The target is a MerR-like DNA binding protein from Shinella, and the sequence used here may be just one domain of it. The site of interest combines a helical stretch with a strand and the loop that follows it, offering a mixture of nonpolar and acidic side chains. The binder is a nanobody of 113 residues, numbered sequentially rather than by an antibody convention. All structures and binding effects described here are predicted by computation, and none has been measured in the laboratory.

Target sequence: MANPSPPSGGCFTVPAWWTKPTFNLSEVSQFLGMPISTVSYWLTLARAAGLEVGDHSGNRTSYSCHTVFALSLLAKLRIRRVRINADVVVAAFGFAGLPGPRPVPCNGDWVVFDDDASLTVPAWLCWTAVRAWATKTHGTAHA

Starting nanobody: DVQLVESGGGLVQPGGSLRLSCAASESIYGILKIAWYRQGPGEQRELVAVISVALRITYADSVKGRFTISRDNAKNMVYLLMSNLRPEDTAVYYCNRLDQEPWGQGTQVTVSS

Predicted structure:
């Protein structure tokens, strides 16, 4: 039996902890399967574009699942050898609902156009993977 | 899906100015590049200007220095400010995600004395 399809015509209900800064860069890098330097560079591009990402507390920075979801979209593009520049970072974060008033993941694919090419990112699968990962890490006690 | 609706066209004298608007039905942060195209009578549709989500811009040679494209991601708007208009700028102007179906109805710009 196939996995459940995304909700028709709507977005998933986000968990209460979706925007809570929870994960350090190492955890994010490990989940994404990307080098720390790569993820750090993407975050640098996001900050340079004026996006507020990460919560700085003392000598550490924590990232929300919302940010990890945006980064997971970039990871899918990187695997397909798309060059991740400032435009691509801003587009991924914007699709993910950053810097919008509230992050609301929507079902469906994200279609990225660059000149005469297009790529489809399975954003629904990215969202479900991030949610499943975060739930396993934190369990119900962290909800 | 995102719908892009053009407006702001009209009749203007040579040397005049006009600002076209492109309103999106949803967030345009997820759209890497948006462009203005134009199609004159009996002509092929041609690219006029491109603006990326990070506000990087490219213009066709025929409009450089006269047209200004801008993009307000927060308001889901793209604009084309046309200055020093010429009769050859007469066309239906379209806002689009880089030559992708579906196209909007466009907005007519007529430059005539």

The target's helical stretch presents Ala86, Asp87, Val88, Val90, Ala91, Gly94 and Phe95. Its strand contributes Val111 and Val112, and the loop adds Phe113, Asp114 and Asp115.

In the starting model, the nanobody's CDR1 lays Tyr29 against target Val90, Gly94 and Pro99, and Leu32 against Asp87, Val88 and Asp114, while Lys33 forms a salt bridge to Asp115. In CDR2, Ser52, Val53 and Ala54 gather around target Asp87. From CDR3, Leu98 touches target Asp115. Each round alters the best nanobody so far, called the baseline, and is judged against it.

## Round 1: position 30

Gly30Thr, in CDR1, is predicted to improve binding. The glycine only grazes target Ala91, Gly94 and Phe95. Threonine rests against Phe95 and Phe113, and its backbone forms a hydrogen bond with the backbone of target Asp114.

A small branched side chain can cover aromatic surface that glycine leaves bare, and it also restricts the loop's flexibility. Either effect could help CDR1 settle against the target. The Thr30 design becomes the baseline.

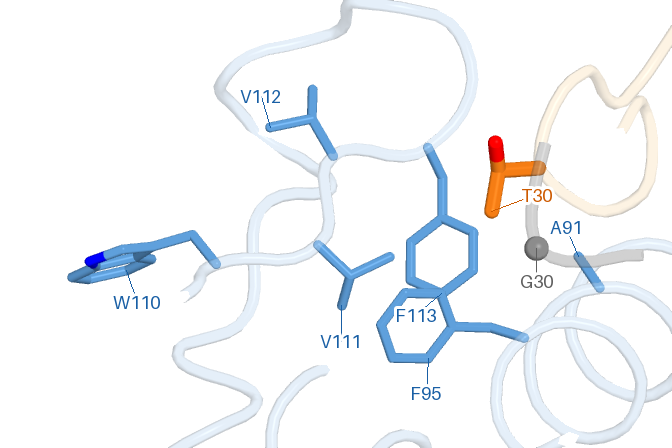
Gly30Thr beside target Ala91, Phe95 and Phe113, with the old side chain in gray, the new one in orange and target residues in blue. Throughout, dashed lines are the polar contacts of just the one model drawn; the discussion ignores those that don't recur across predictions.

## Round 2: position 53

Val53Thr, in CDR2, gives a predicted loss. Valine lies against target Asp87 and Val90. Threonine keeps the Val90 contact and hydrogen bonds to both the side chain and the backbone of Asp87, while binder Leu32 gains contact with target Val88.

Threonine has nearly the shape of valine, with a hydroxyl in place of a methyl group. A hydroxyl must shed water to enter an interface, so new hydrogen bonds need not bring a net benefit, but the contacts alone do not explain this loss. The baseline keeps Val53.

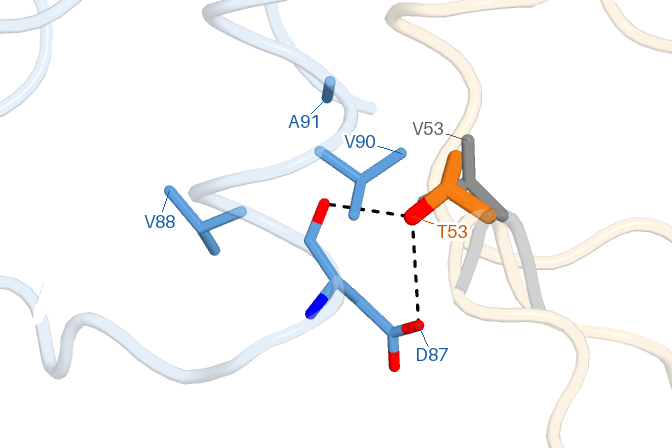
Val53Thr with target Asp87, Val88, Val90 and Ala91.

## Round 3: positions 29 and 30

Together, Tyr29Glu and Thr30Lys are predicted to be severely damaging. In the baseline, Tyr29 covers target Val90 and Gly94, and Thr30 meets Phe95 and Phe113. The variant cannot be placed reliably on the target, so its contacts are unknown.

Both substitutions bring charge to a largely nonpolar surface, which is a plausible cause, although their effects cannot be separated. Neither is kept.

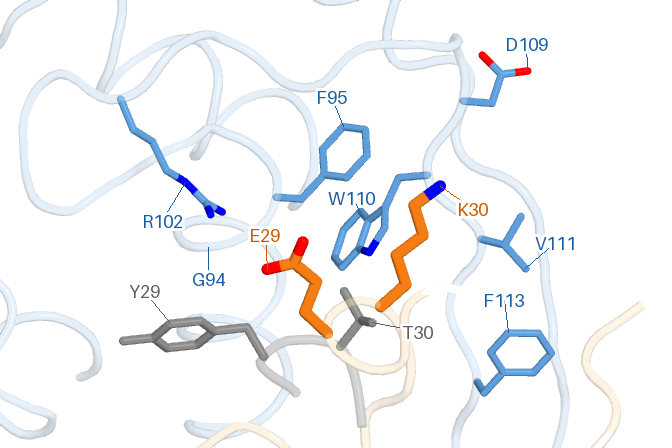
Tyr29Glu and Thr30Lys near target Gly94, Phe95, Val111 and Phe113.

## Round 4: positions 30 and 56

A large predicted loss follows from Thr30Asp combined with Arg56Lys in CDR2. Before the change, Thr30 sits by the target's phenylalanines and Arg56 forms a salt bridge with target Asp87. Afterward, the modelling finds no dependable binding arrangement.

Aspartate would put a negative charge beside aromatic rings and close to an acidic loop. Lysine preserves the charge of arginine but has less reach and a different hydrogen bonding geometry. Either could contribute, and the baseline stands.

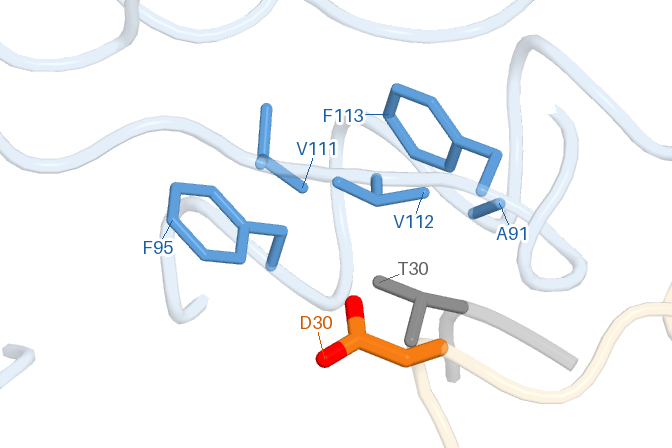
Thr30Asp near target Ala91, Phe95 and Phe113, with the variant laid onto the earlier design's pose.

## Round 5: positions 53 and 97

Pairing Val53Thr with Arg97Tyr in CDR3 is predicted to impair binding. Thr53 hydrogen bonds to the backbone of target Asp87 and still touches Val90. Arg97 forms a salt bridge with target Asp115, whereas tyrosine merely leans against that residue. Elsewhere, binder Thr30 gains a hydrogen bond to the backbone of target Val112, and Leu32 reaches Val88.

Removing a charge pair may be costly, but Val53Thr alone is already unfavorable on this baseline, so the loss cannot be assigned to the tyrosine. Both substitutions are dropped.

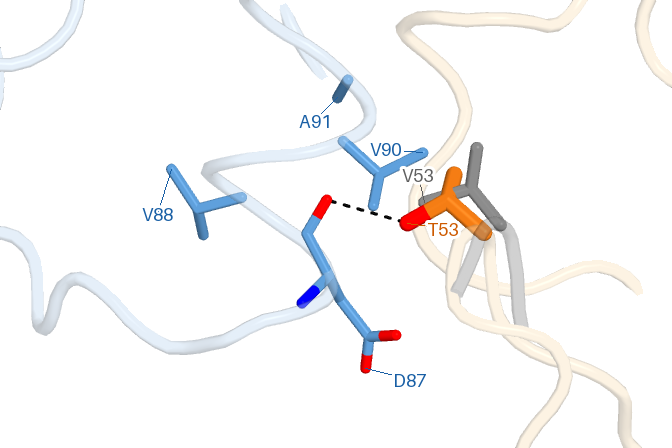
Val53Thr among target Asp87, Val88, Val90 and Ala91.

## Round 6: position 30

Thr30Tyr is predicted to impair binding greatly. Tyrosine touches target Ala91 and Phe95, but the contact with Phe113 and the backbone hydrogen bond to Asp114 both disappear.

An aromatic ring might seem a natural partner for phenylalanines. Here its bulk probably keeps CDR1 from sitting as it does with threonine, which stays in the baseline.

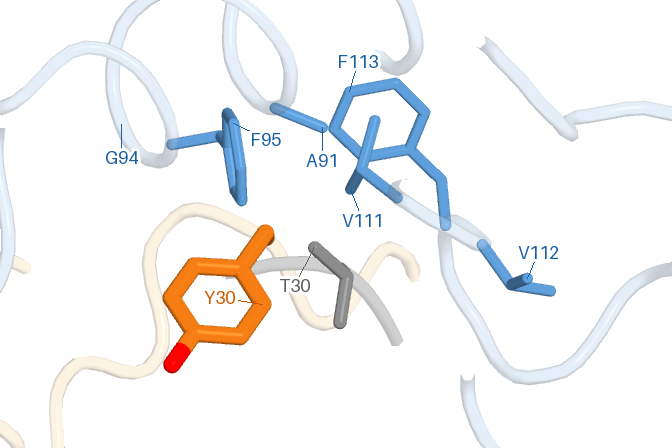
Thr30Tyr with target Ala91, Phe95 and Phe113.

## Round 7: positions 29 and 54

The combination of Tyr29Ala and Ala54Lys brings a heavy predicted loss. In the baseline, Tyr29 lies over target Val90 and Gly94. Ala54, in CDR2, nestles against target Ala86 and Asp87 and hydrogen bonds to Asp87 through its backbone. No trustworthy model of the variant complex emerges.

Lysine could in principle pair with Asp87, but a long side chain may not fit where the backbone approaches so closely. The removal of the tyrosine ring may also matter. The pair is set aside.

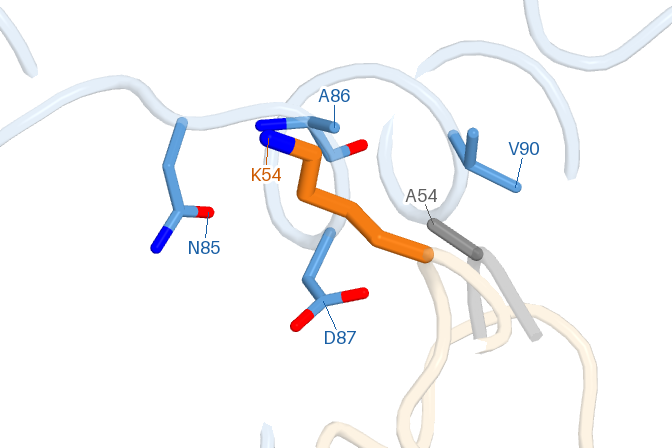
Ala54Lys near target Ala86, Asp87 and Val90, with the variant laid onto the earlier design's pose.

## Round 8: position 54

On its own, Ala54Val is predicted to be highly damaging. Alanine's close fit against target Ala86 and Asp87 gives way to a complex whose arrangement is too uncertain to interpret.

Valine adds only two methyl groups, but they branch right beside the backbone. The result suggests that this position has little spare room, and Ala54 remains.

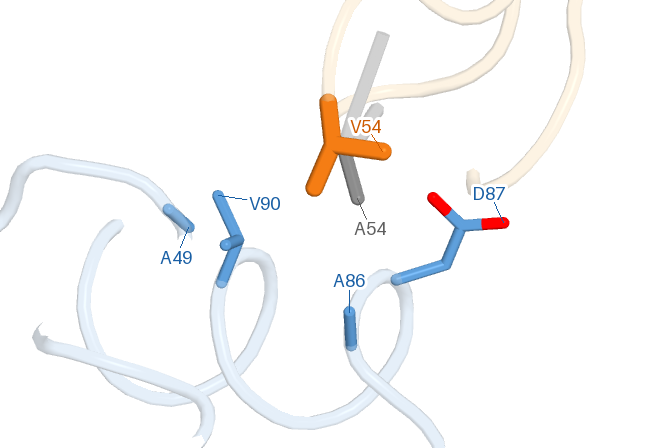
Ala54Val beside target Ala86, Asp87 and Val90.

## Round 9: position 30

Thr30Phe produces a large predicted loss. Threonine's contacts with target Phe95, Phe113 and Asp114 have no clear counterpart, because the variant finds no convincing position on the target.

Phenylalanine is tyrosine without the hydroxyl, so the similar outcomes point to the bulky ring as the likely difficulty. The baseline is unchanged.

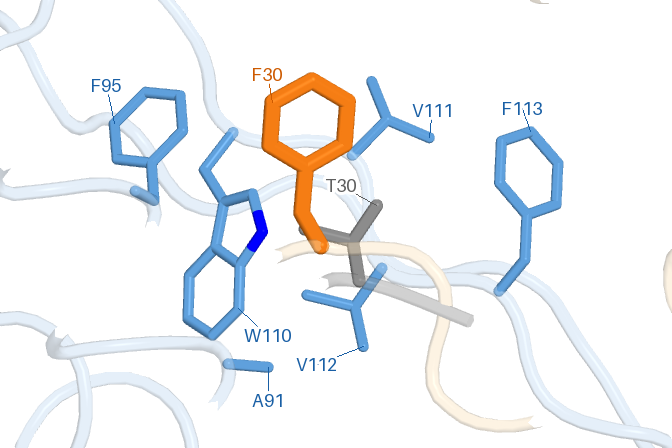
Thr30Phe near target Phe95, Val111 and Phe113.

## Round 10: positions 29 and 98

Tyr29Val with Leu98Lys is predicted to be advantageous. Valine keeps tyrosine's contact with target Gly94 but gives up Val90, and binder Leu32 gains contact with target Val88. At position 98 in CDR3, neither the baseline's leucine nor the new lysine touches the target consistently.

A smaller residue at 29 may let CDR1 seat more comfortably, and lysine may add a general attraction to this acidic site. Neither substitution is tested alone, so the gain belongs to the pair. Both enter the baseline.

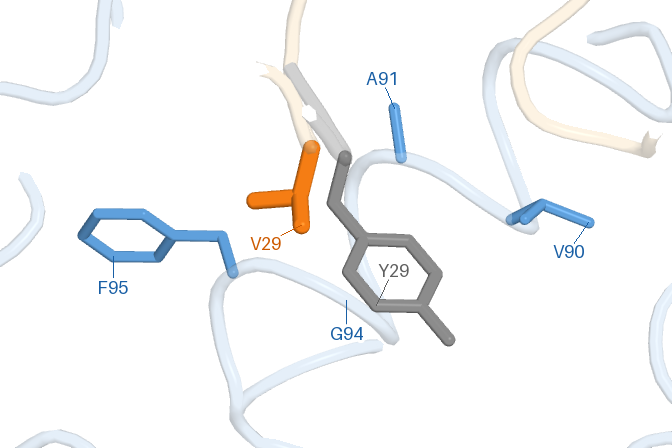
Tyr29Val with target Val90, Ala91, Gly94 and Phe95.

## Round 11: position 30

Thr30Met is predicted to impair binding. In the current baseline, threonine touches target Phe95, Val111 and Phe113 and makes the backbone hydrogen bond to Asp114. Methionine retains all of this, but binder Ala54 loses contact with target Val90.

A flexible side chain may adapt better than a ring, which would account for the milder loss, while its length could still shift the nanobody. Thr30 is retained.

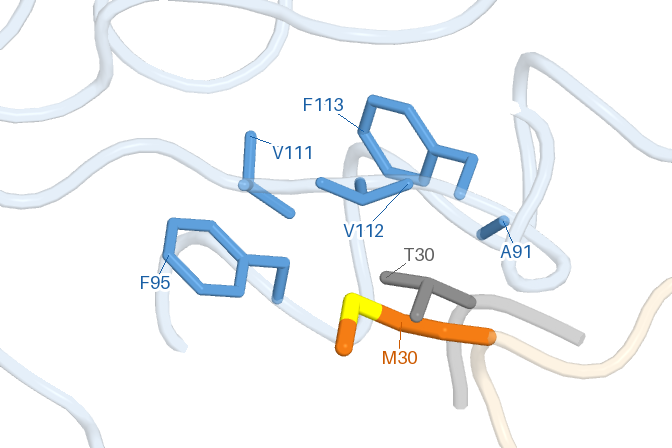
Thr30Met among target Phe95, Val111 and Phe113.

## Round 12: positions 32 and 52

Leu32Ile and Ser52Gly together are predicted to be very damaging. Leu32, in CDR1, bridges the target's helix and loop, touching Asp87, Val88 and Asp114 and hydrogen bonding to Asp114 through its backbone. Ser52, in CDR2, hydrogen bonds to target Asp87. The variant yields no reliable bound model.

Isoleucine moves the branch point closer to the backbone, and glycine removes the hydroxyl altogether. Either could unsettle the interface, and neither is carried forward.

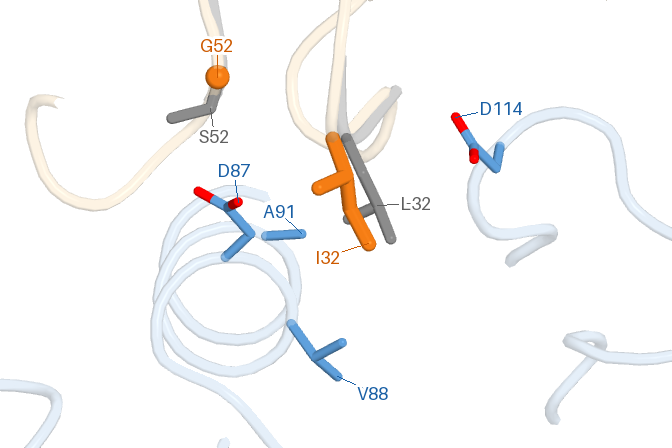
Leu32Ile and Ser52Gly near target Asp87, Val88 and Asp114, with the variant laid onto the earlier design's pose.

## Round 13: positions 53 and 99

Val53Thr combined with Asp99Asn gives a predicted gain. Threonine preserves valine's contacts with target Asp87 and Val90 and adds a hydrogen bond to the Asp87 backbone. Position 99, in CDR3, has no lasting contact with the target before or after. Binder Ile31 gains contact with target Asp115, while Ala54 loses Val90.

Asparagine removes a negative charge, which may reduce repulsion from the acidic site. Val53Thr is unfavorable in rounds 2 and 5, so it may be a passenger here, or it may suit the altered baseline. The comparison cannot tell which, and both substitutions are adopted.

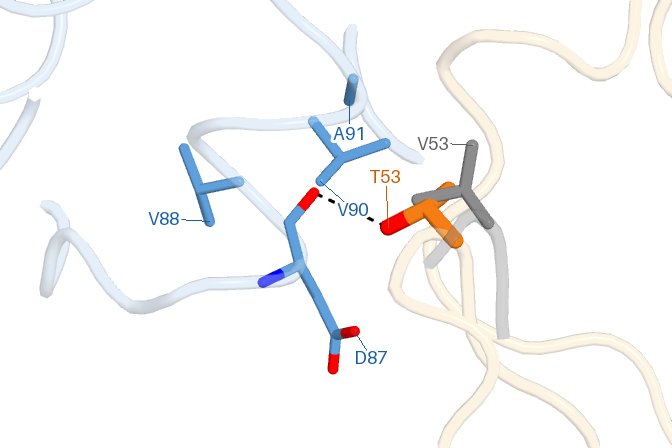
Val53Thr beside target Asp87, Val88, Val90 and Ala91.

## Round 14: positions 30 and 97

With Thr30Asp and Arg97Asn, the predicted loss is large. Thr30 now touches target Ala91, Phe95 and Phe113 and hydrogen bonds to the backbones of Val112 and Asp114. Arg97 lies against target Asp115 and forms a salt bridge with it. The variant's position on the target cannot be established.

Both substitutions make the nanobody more negative, probably a poor match for this site. Asp30 also appears in the loss of round 4, but it has a partner each time, so its own share is uncertain. The baseline holds.

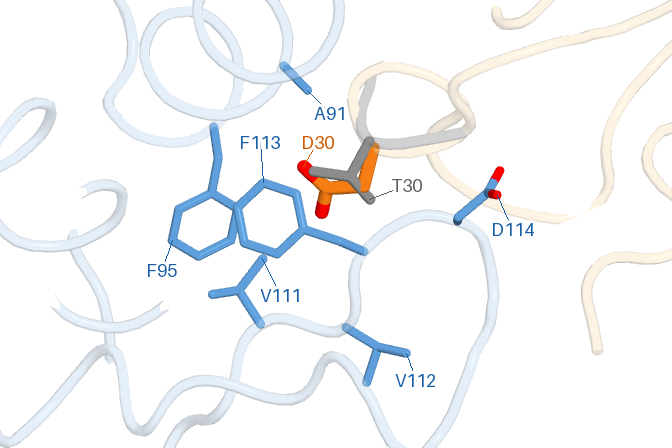
Thr30Asp near target Phe95, Val112, Phe113 and Asp114, with the variant laid onto the earlier design's pose.

## Round 15: position 54

Ala54Val is predicted to impair binding severely on this baseline. Valine keeps alanine's contacts with target Ala86 and Asp87, including the backbone hydrogen bond, and also reaches Val90. Binder Thr53 gains a hydrogen bond from its own backbone to Asp87. In CDR1, however, Ile31 loses contact with target Asp114 and Asp115.

The extra bulk may tilt the nanobody away from the acidic loop, so that a closer fit in one place costs more in another. Alanine is kept.

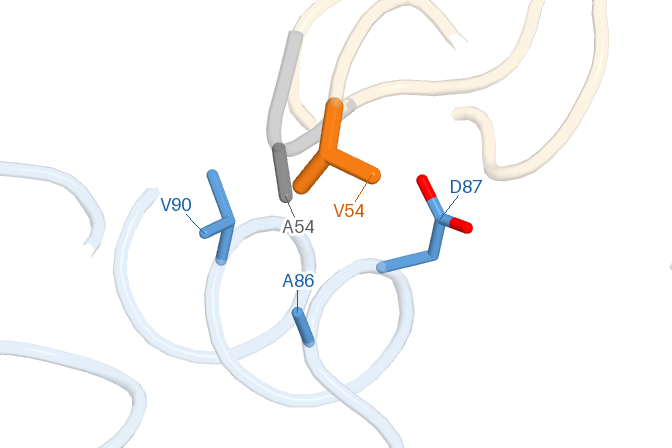
Ala54Val with target Ala86, Asp87 and Val90.

## Round 16: positions 27 and 30

Ser27Ala with Thr30Phe is predicted to be strongly damaging. Position 27, in CDR1, makes no persistent target contact as either residue. Phe30 touches target Phe95, Val111 and Phe113 and keeps the backbone hydrogen bond to Asp114, but loses Ala91 and the bond to Val112. Binder Ile31 also separates from target Asp114 and Asp115, and Thr53 loses its bond to the Asp87 backbone.

These scattered losses suggest that the ring displaces the nanobody, in keeping with round 9, although an effect of Ala27 cannot be excluded. Neither substitution is kept.

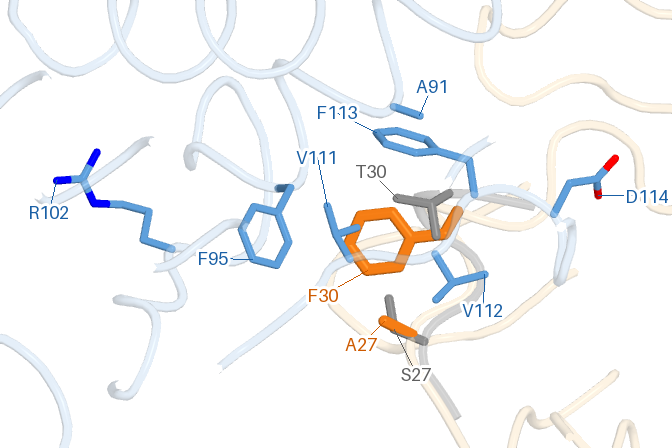
Ser27Ala and Thr30Phe, shown with target Ala91, Phe95, Val112, Phe113 and Asp114.

## The resulting design

The best design is the baseline from round 13, carrying Tyr29Val, Gly30Thr, Val53Thr, Leu98Lys and Asp99Asn. It is predicted to bind far better than the starting nanobody, although confidence in its modelled interface is only moderate.

Final nanobody: DVQLVESGGGLVQPGGSLRLSCAASESIVTILKIAWYRQGPGEQRELVAVISTALRITYADSVKGRFTISRDNAKNMVYLLMSNLRPEDTAVYYCNRKNQEPWGQGTQVTVSS

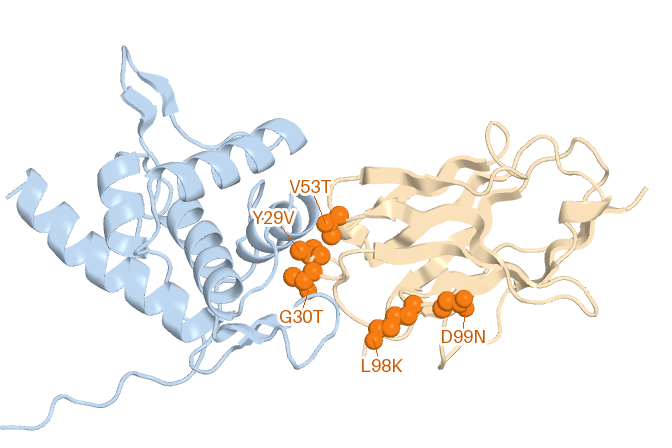
The whole final complex, with the target in pale blue, the nanobody in pale orange and the side chains that differ from the start as orange spheres.

## What the target wants

The predictions favor a compact CDR1 fitted between the target's helix and loop. At binder position 30, threonine is the best residue tried, meeting target Ala91, Phe95 and Phe113 and hydrogen bonding to the backbones of Val112 and Asp114. Glycine appears too small, methionine less suitable and aromatic rings too bulky, while every variant with a charge here fares badly. Beside it, the favored design has a modest nonpolar Val29 over target Gly94, with Ile31 and Leu32 lying against the acidic loop.

Around target Asp87, the models favor small CDR2 residues that allow close hydrogen bonding: serine at 52, valine or threonine at 53 depending on the rest of the sequence, and alanine at 54, where even valine is a large predicted loss.

In CDR3, the favored design keeps Arg97 paired with target Asp115. Both predicted gains involving positions 98 and 99 make the nanobody more positive, though each comes with a second substitution. Binder Asp1 remains near target Asp115, a possible repulsion that goes untested. Overall, the predictions favor avoiding added negative charge near this site, and above all avoiding extra bulk at positions 30 and 54.